# Lab notebook: a nanobody against L-fucose mutarotase

The target was L-fucose mutarotase, an enzyme that interconverts the α and β forms of the sugar L-fucose. The binder was a nanobody, a single antibody domain that usually contacts its target through three loops, CDR1 to CDR3. Every structure and every ranking here was computed; no binding was measured.

Target sequence: MLKGIHPAISPDLLKILAEMGHGDELVLSDAHFPAHQLHHKVVRADGISINSLLTGITPLFEFDTYTEAPLIMMQAVEGDSLDPAVEQSYLQTIKSAVGNVPKLARMDRFAFYERAKQAYAVVITGETAKYGNIIIKKGVTPVK

Starting nanobody: EVQLVESGGGLVQAGGSLRLSCVASGIDLSTNSLAWYRQPPGNERDWVATIFEDFIAYADSVKGRFTVSRDNAKNTLYLQMNSLEPEDTATYYCWDSYNGIWGQGTLVTVSS

Modelled complex:
Amino acid sequence: MLKGIHPAISPDLLKILAEMGHGDELVLSDAHFPAHQLHHKVVRADGISINSLLTGITPLFEFDTYTEAPLIMMQAVEGDSLDPAVEQSYLQTIKSAVGNVPKLARMDRFAFYERAKQAYAVVITGETAKYGNIIIKKGVTPVK
Amino acid sequence: EVQLVESGGGLVQAGGSLRLSCVASGIDLSTNSLAWYRQPPGNERDWVATIFEDFIAYADSVKGRFTVSRDNAKNTLYLQMNSLEPEDTATYYCWDSYNGIWGQGTLVTVSS
């Protein structure tokens, strides 16, 4: 473990966060997400919640400002509904770290899967909340 | 209040083309993910295409034949449908992913 690095951040995840460039996206998926089928670069965070990962990631991660919505979550399929507490908890975690909440978009399940295939990597987590998947887009890290 | 109104449906022969429109109100198209779905007679709604900013994705069954686009000044989403086949016969709906809101639908009938 390193000073200043949250314990939820594995060495593999830390490497990915450092490798990601401006405009690259990272998927933090729930435990049921078909990560290995959809993507060649999968990091496992078994038993770790998305809120724990966001707590560790957000001090290291600059969100993109060239898009209206650097956060993307999945919209419920027809006949199902969203639990608003899931979104609210992720946004509160981000707000606590960066002070301002980036805008969030919702995307239908099929398009979300297509977007995930284009991501830099997928982190499959222990998140059990229904529709608890979020894509985050990296911006430019200020220096000095 | 978000409202989505589709138009441009009709009867067309196989191999033909049709352009559908979806006019949005109460929503800024540049900030939301918008989709086209279709419902064949007696079947469930099927995903057709999604547009969000520069991102566009299509169902495999329509790739290369259908093109989604938008005009932000007119707050309008379009679906250009080329090389239409009888299996494209359906009611076409636009859908706002953020609010989960459907339009009323426009019927497309492709005759052989």

Residues are numbered sequentially along each chain, so nanobody positions may differ from standard antibody numbering.

The modelled site on the target combined three surfaces. One was a strand, L104 to M107, that offered both greasy side chains and exposed backbone. Beside it ran a helix carrying F110, A111, E114, R115 and Q118. Loops around them supplied T67, E68, Q75, E78 and D108.

In the starting nanobody, CDR2 covered much of this site. F55 lay across M107 and the helix, F52 packed against I72, A105 and M107, and E53 hydrogen-bonded to T67 and to the backbone of E68. From the framework, R45 formed a salt bridge with target E78, while W47 reached D108, F110 and A111. In CDR3, S97 and Y98 both used their backbones to hydrogen-bond to Q75. This was the first working design, and each variant below was compared with the working design of its moment.

## 1. F55Y

The mutation F55Y, in CDR2, gave a far poorer predicted binder, so F55 was kept. F55 had packed on target residues M107, E114, R115 and Q118. Y55 kept only M107 and R115 from that set, though its side chain gained hydrogen bonds to the backbone of A111 and R115. The likely reason is that a polar hydroxyl suited this greasy contact less well than a plain aromatic ring, and the new hydrogen bonds did not make up for it.

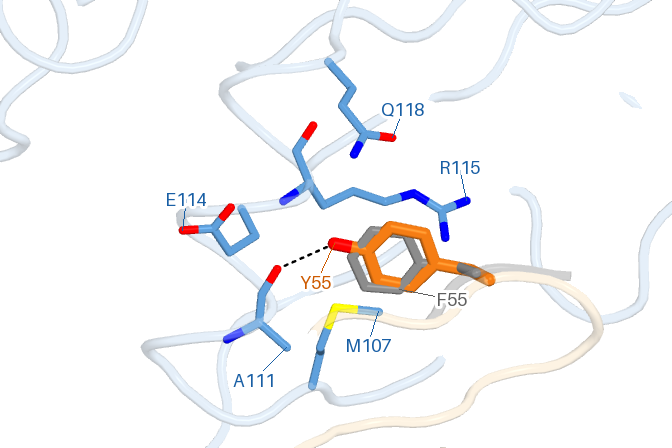
Close-up of F55Y, with the old side chain in gray, the new one in orange and target residues M107, A111, E114, R115 and Q118 in blue. These views use one predicted model apiece and draw its polar contacts as dashes; the text follows the consensus of the predictions, so the two can differ.

## 2. S33I/F55W

This variant joined S33I in CDR1 to F55W in CDR2, and the prediction placed it level with the working design, which was left unchanged. S33 had made only slight contact with R106 and M107; I33 packed on A105 and M107. W55 held M107, E114 and R115, added A111, and hydrogen-bonded to Q118. Elsewhere, F52 lost A105 and the Y98 backbone lost its bond to Q75. Gains and losses may have cancelled, but the pair cannot show what either mutation did alone.

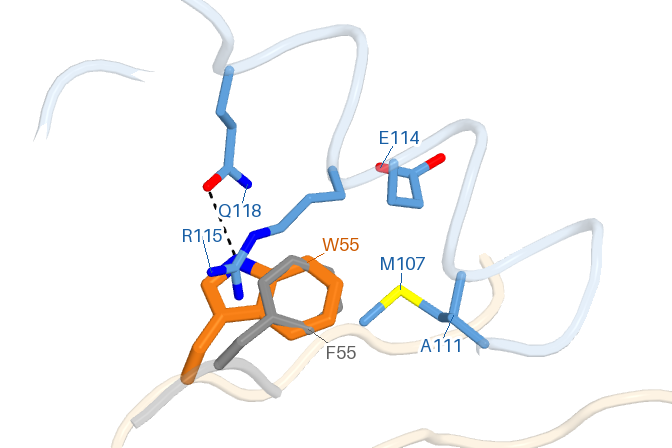
Close-up of F55W, with target residues M107, A111, E114, R115 and Q118.

## 3. S30Y/F55T

With S30Y in CDR1 and F55T in CDR2, the variant came out far behind in the prediction, and the working design stood. S30 had only grazed E68, whereas F55 was central to the packing on M107 and the helix. Neither new side chain could be placed reliably, so their contacts are unknown. Threonine is small and has no ring, which probably left the F55 site poorly filled, although S30Y may have contributed.

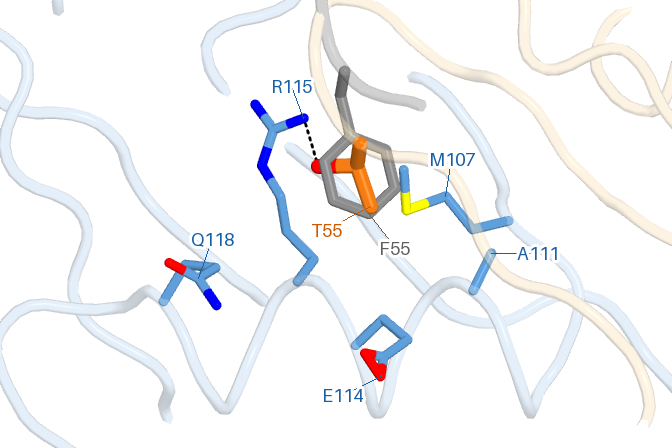
Close-up of F55T, with target residues M107, A111, E114, R115 and Q118.

## 4. W95N

W95N, in CDR3, left the predicted ranking about where it was, and W95 was retained. The tryptophan had packed on Q75 and D108 of the target; N95 made no lasting contact with it. Losing a large aromatic side chain at no visible cost suggests that W95 contributed little to predicted binding in this design.

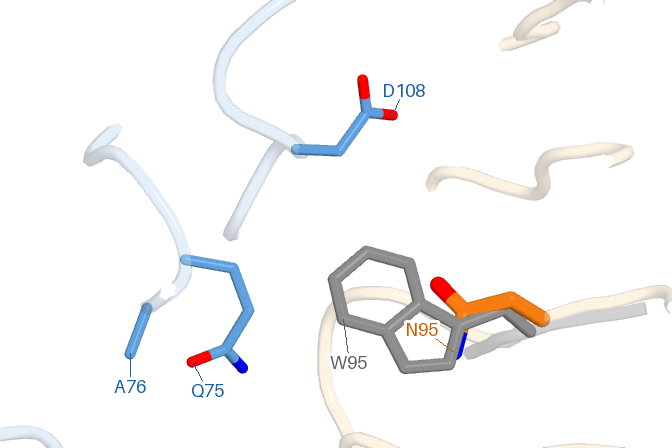
Close-up of W95N, with target residues Q75, A76 and D108.

## 5. T31S

The mutation was T31S, in CDR1, and the variant was neither a better nor a poorer predicted binder to any clear degree. T31 stayed in the working design. Both side chains packed on target E68, and E53 lost its packing on T67 but nothing else. Serine is threonine without one methyl group, so a small effect is unsurprising.

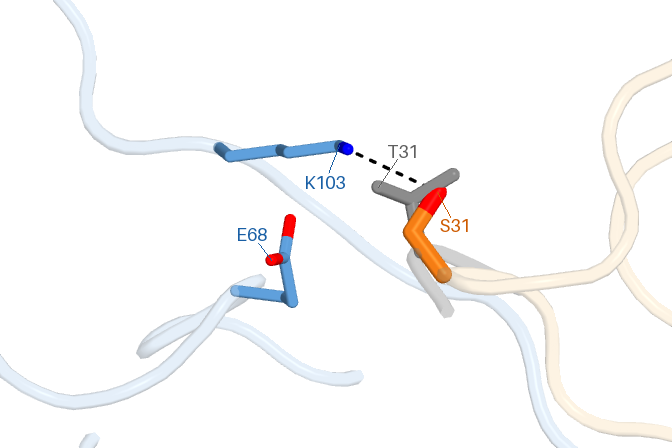
Close-up of T31S, with target residues E68 and K103.

## 6. S33F/F55W

Here S33F in CDR1 accompanied F55W in CDR2, and the variant was a poorer predicted binder. Neither mutation was adopted. W55 made the same contacts as in the S33I/F55W variant, and F33 packed on I72, A105 and M107. However, F52 lost its own packing on I72 and A105, and T31 lost E68. The larger ring at position 33 appears to have taken over surface that F52 already used. Since isoleucine beside the same W55 had ranked level, phenylalanine looks the less suitable partner.

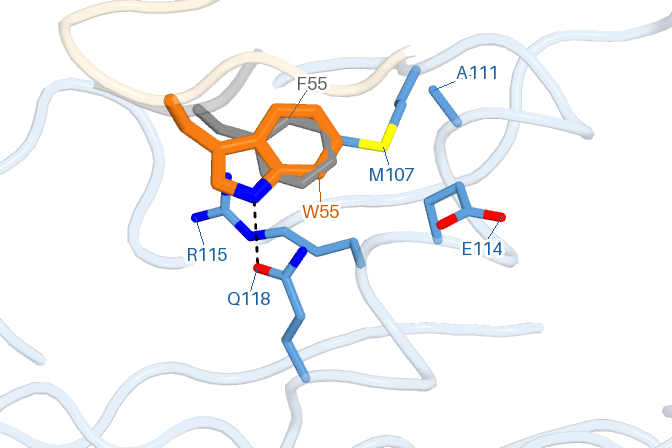
Close-up of F55W in the variant that also carried S33F, with target residues M107, A111, E114, R115 and Q118.

## 7. S30G/F52M

S30G in CDR1 and F52M in CDR2 were made together, and the variant ranked about equal to the working design, which did not change. M52 packed on the same three target residues as F52 had: I72, A105 and M107. G30 made no steady contact, but S30 had offered little to lose. Methionine is also large and greasy, which probably explains why it could stand in for phenylalanine here.

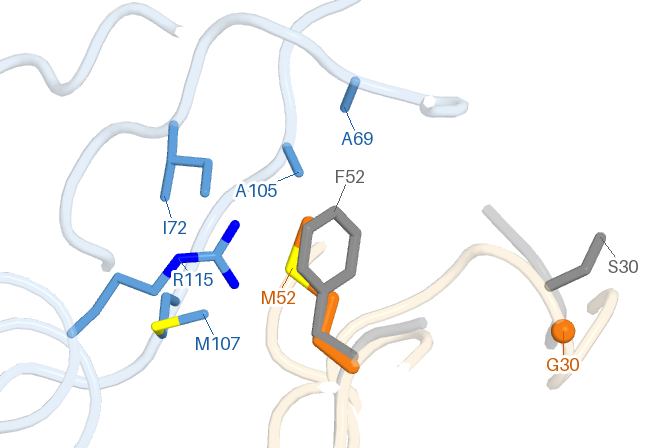
Close-up of F52M and S30G, with target residues A69, I72, A105, M107 and R115.

## 8. E53R

E53R, in CDR2, made the variant a far poorer predicted binder, and E53 remained. The glutamate had hydrogen-bonded to T67 and to the backbone of E68, and had packed on T67. R53 had no dependable modelled position, so its contacts cannot be read. Arginine is longer and carries the opposite charge, and it probably could not reproduce the glutamate's compact set of contacts, even with the acidic E68 nearby.

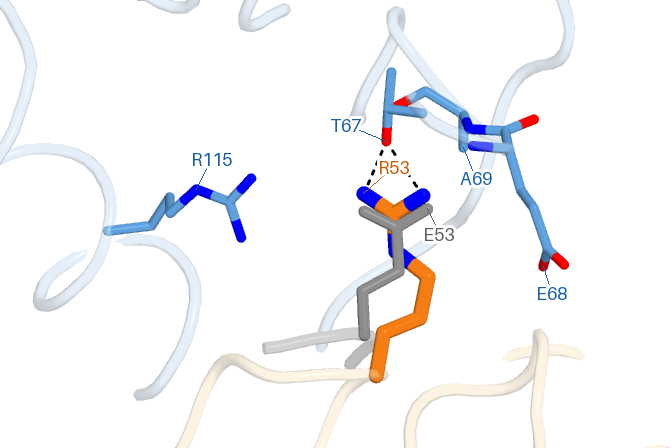
Close-up of E53R, with target residues T67, E68, A69 and R115.

## 9. F55L

The mutation F55L, in CDR2, put the variant far behind in the prediction; the working design kept its phenylalanine. F55 had spanned M107, E114, R115 and Q118, while the position of L55 was too uncertain to assign contacts. Leucine is greasy but smaller and not aromatic, so hydrophobic character alone was probably not enough here.

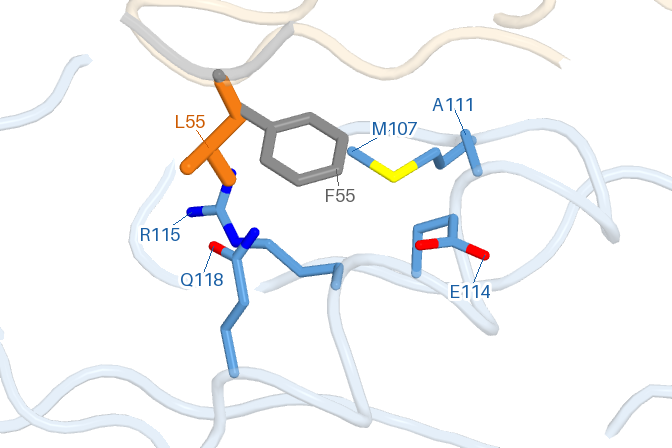
Close-up of F55L, the variant laid onto the earlier design's pose, with target residues M107, A111, E114, R115 and Q118.

## 10. F55I

F55I, at the same CDR2 position, was a far poorer predicted binder and was not carried forward. As with leucine, the model gave no trustworthy placement for the new side chain against M107 and the helix. Isoleucine also lacks the flat ring of phenylalanine, and that missing aromatic surface is the simplest explanation.

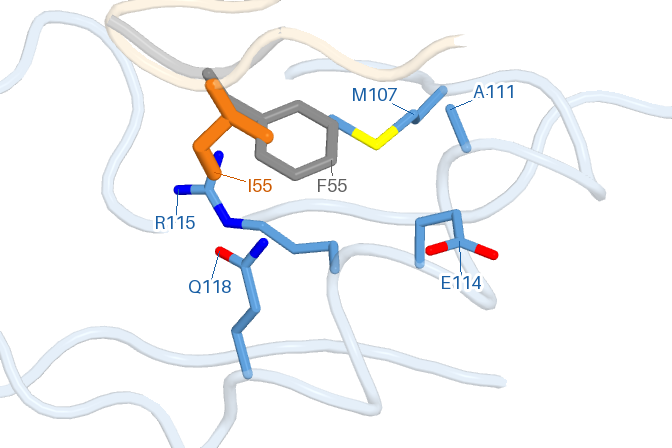
Close-up of F55I, the variant laid onto the earlier design's pose, with target residues M107, A111, E114, R115 and Q118.

## 11. S33E/F52P

This variant paired S33E in CDR1 with F52P in CDR2, and its predicted binding was far poorer. The working design was unchanged. F52 had packed on I72, A105 and M107, and S33 had sat lightly against R106 and M107. Neither replacement settled into a reliable pose. Proline is smaller than phenylalanine and stiffens the backbone, while glutamate brings charge to a partly greasy surface. Either could have done the harm, and the pair does not separate them.

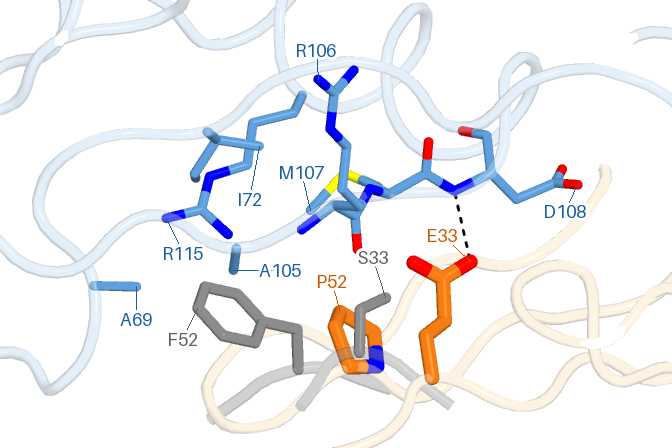
Close-up of F52P and S33E, with target residues A69, I72, A105, R106, M107, D108 and R115.

## 12. S33T

S33T, in CDR1, came out behind in the prediction, so S33 was kept. T33 gained contacts: its side chain hydrogen-bonded to the backbone of R106 and packed on M107. Meanwhile, the Y98 backbone lost its hydrogen bond to Q75. That loss may have mattered, but it also occurred in variants that ranked level, so the contacts do not fully explain the result.

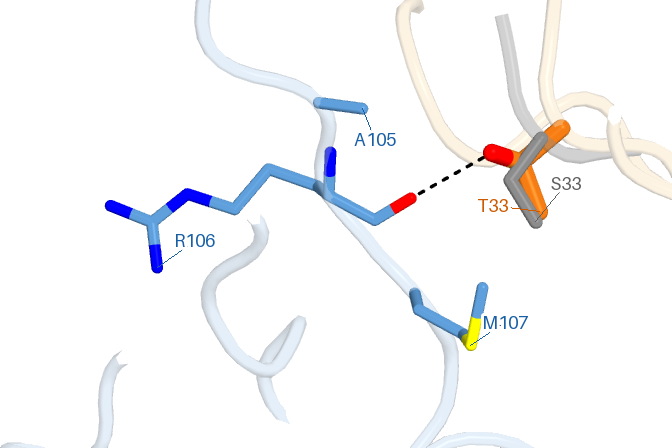
Close-up of S33T, with target residues A105, R106 and M107.

## 13. E53Q/Y98D

E53Q in CDR2 and Y98D in CDR3 together made a poorer predicted binder, and neither entered the working design. Q53 kept the hydrogen bond to T67 but lost the packing there and the bond to the E68 backbone. D98 exchanged Y98's packing on R106 and backbone bond to Q75 for a side-chain bond to the R106 backbone. W95 also lost Q75 and D108. The weakened contacts at position 53 are a plausible cause, but the share due to Y98D is unknown.

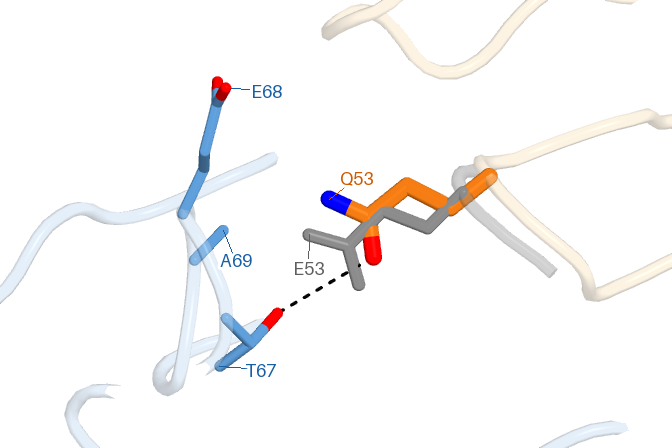
Close-up of E53Q, with target residues T67, E68 and A69.

## 14. Y98N

The mutation Y98N, in CDR3, gave a better predicted binder, and N98 was carried into the working design. Y98 had packed on R106 and used its backbone to hydrogen-bond to Q75. N98 instead packed on A105, and its side chain hydrogen-bonded to the backbone of R106. W95 lost its packing on Q75 and D108. A small, polar, uncharged side chain seems well suited to the exposed strand backbone here.

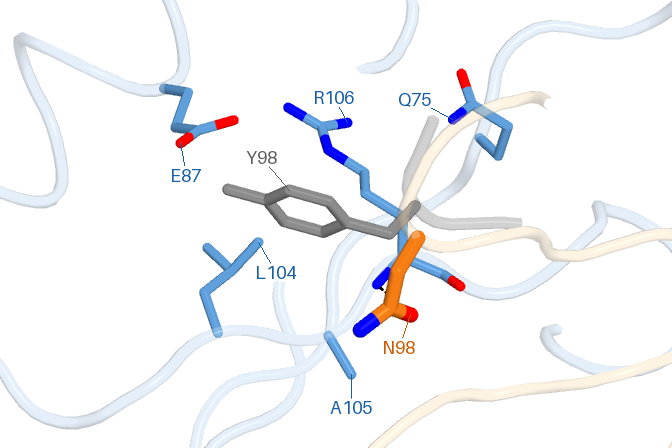
Close-up of Y98N, with target residues Q75, E87, L104, A105 and R106.

## 15. T31G/S33Q

Built on the N98 design, this variant carried T31G and S33Q, both in CDR1, and was a poorer predicted binder. The working design was retained. G31 only brushed E68, while Q33 hydrogen-bonded to the backbone of R106. Farther away, R45 lost its salt bridge with E78, and W47 and T50 lost their hydrogen bonds to D108. Those losses probably outweighed the one new bond, but the two mutations cannot be judged separately.

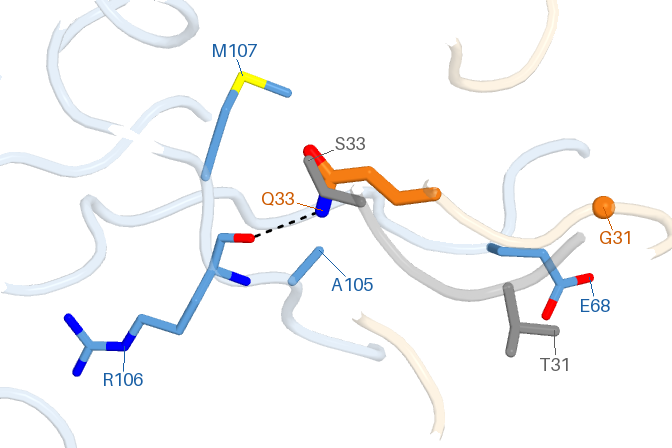
Close-up of S33Q and T31G, with target residues E68, A105, R106 and M107.

## 16. L34M/G100A

L34M in CDR1 and G100A in CDR3 were tested together on the N98 design; the variant came out ahead in the prediction, and both were carried forward. Neither position explains this directly: residue 34 had no steady target contact before or after, and residue 100 only skimmed Q75. Elsewhere, Y37 gained a hydrogen bond to D108 and E53 packed on E68, though their like charges came close. W47 lost its bond to D108. The cause remains unclear, as does the share of each mutation.

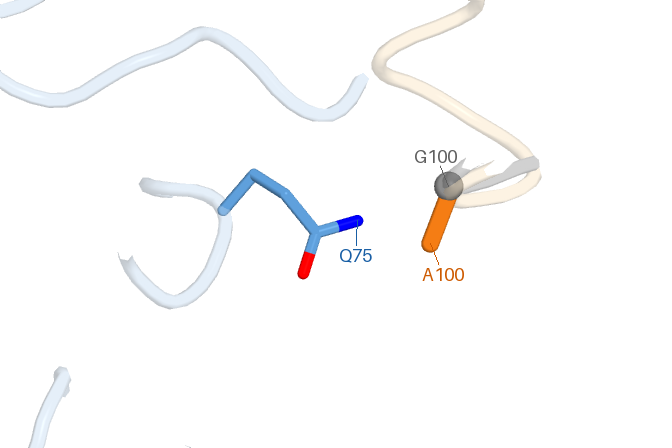
Close-up of G100A, with target residue Q75.

## The final design

The last working design was the best overall. It differed from the start by L34M, Y98N and G100A, and was a far better predicted binder.

Final nanobody: EVQLVESGGGLVQAGGSLRLSCVASGIDLSTNSMAWYRQPPGNERDWVATIFEDFIAYADSVKGRFTVSRDNAKNTLYLQMNSLEPEDTATYYCWDSNNAIWGQGTLVTVSS

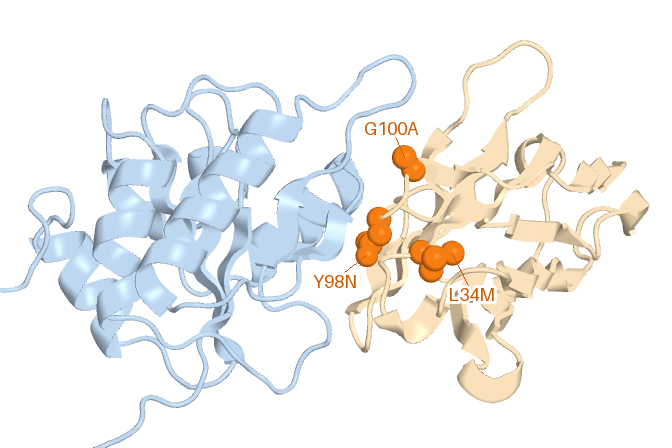
The whole final complex, with the target in pale blue, the binder in pale orange and the side chains that differ from the start as orange spheres.

## What this target wants from a binder

The predictions favor a large, greasy aromatic side chain at binder position 55, facing M107 and the helix from A111 to Q118. Phenylalanine served best. Tyrosine, leucine and isoleucine each fared far worse alone, as did threonine alongside S30Y. Tryptophan ranked level or worse, depending on its partner at position 33.

Position 52 favors a bulky hydrophobic side chain against I72, A105 and M107. Methionine appeared tolerable, while proline came with a large drop, though both were tested in pairs. At position 53, glutamate is favored for its hydrogen bonds to T67 and the E68 backbone. Arginine was strongly disfavored; glutamine's part is less certain.

At position 98, asparagine is the clearest single improvement, pairing with the R106 backbone. Aspartate made a similar bond, but in a variant that ranked lower and also carried E53Q. Position 33 is best left as serine: no replacement helped, and threonine alone did harm, so added contacts there are no guarantee of better predicted binding.

Positions 31 and 95 tolerated the single changes T31S and W95N. R45, facing E78, and W47, facing F110 and A111, also belong to the modelled interface, but neither was mutated, so their importance is untested. L34M/G100A is worth keeping as a pair until each mutation is tried alone.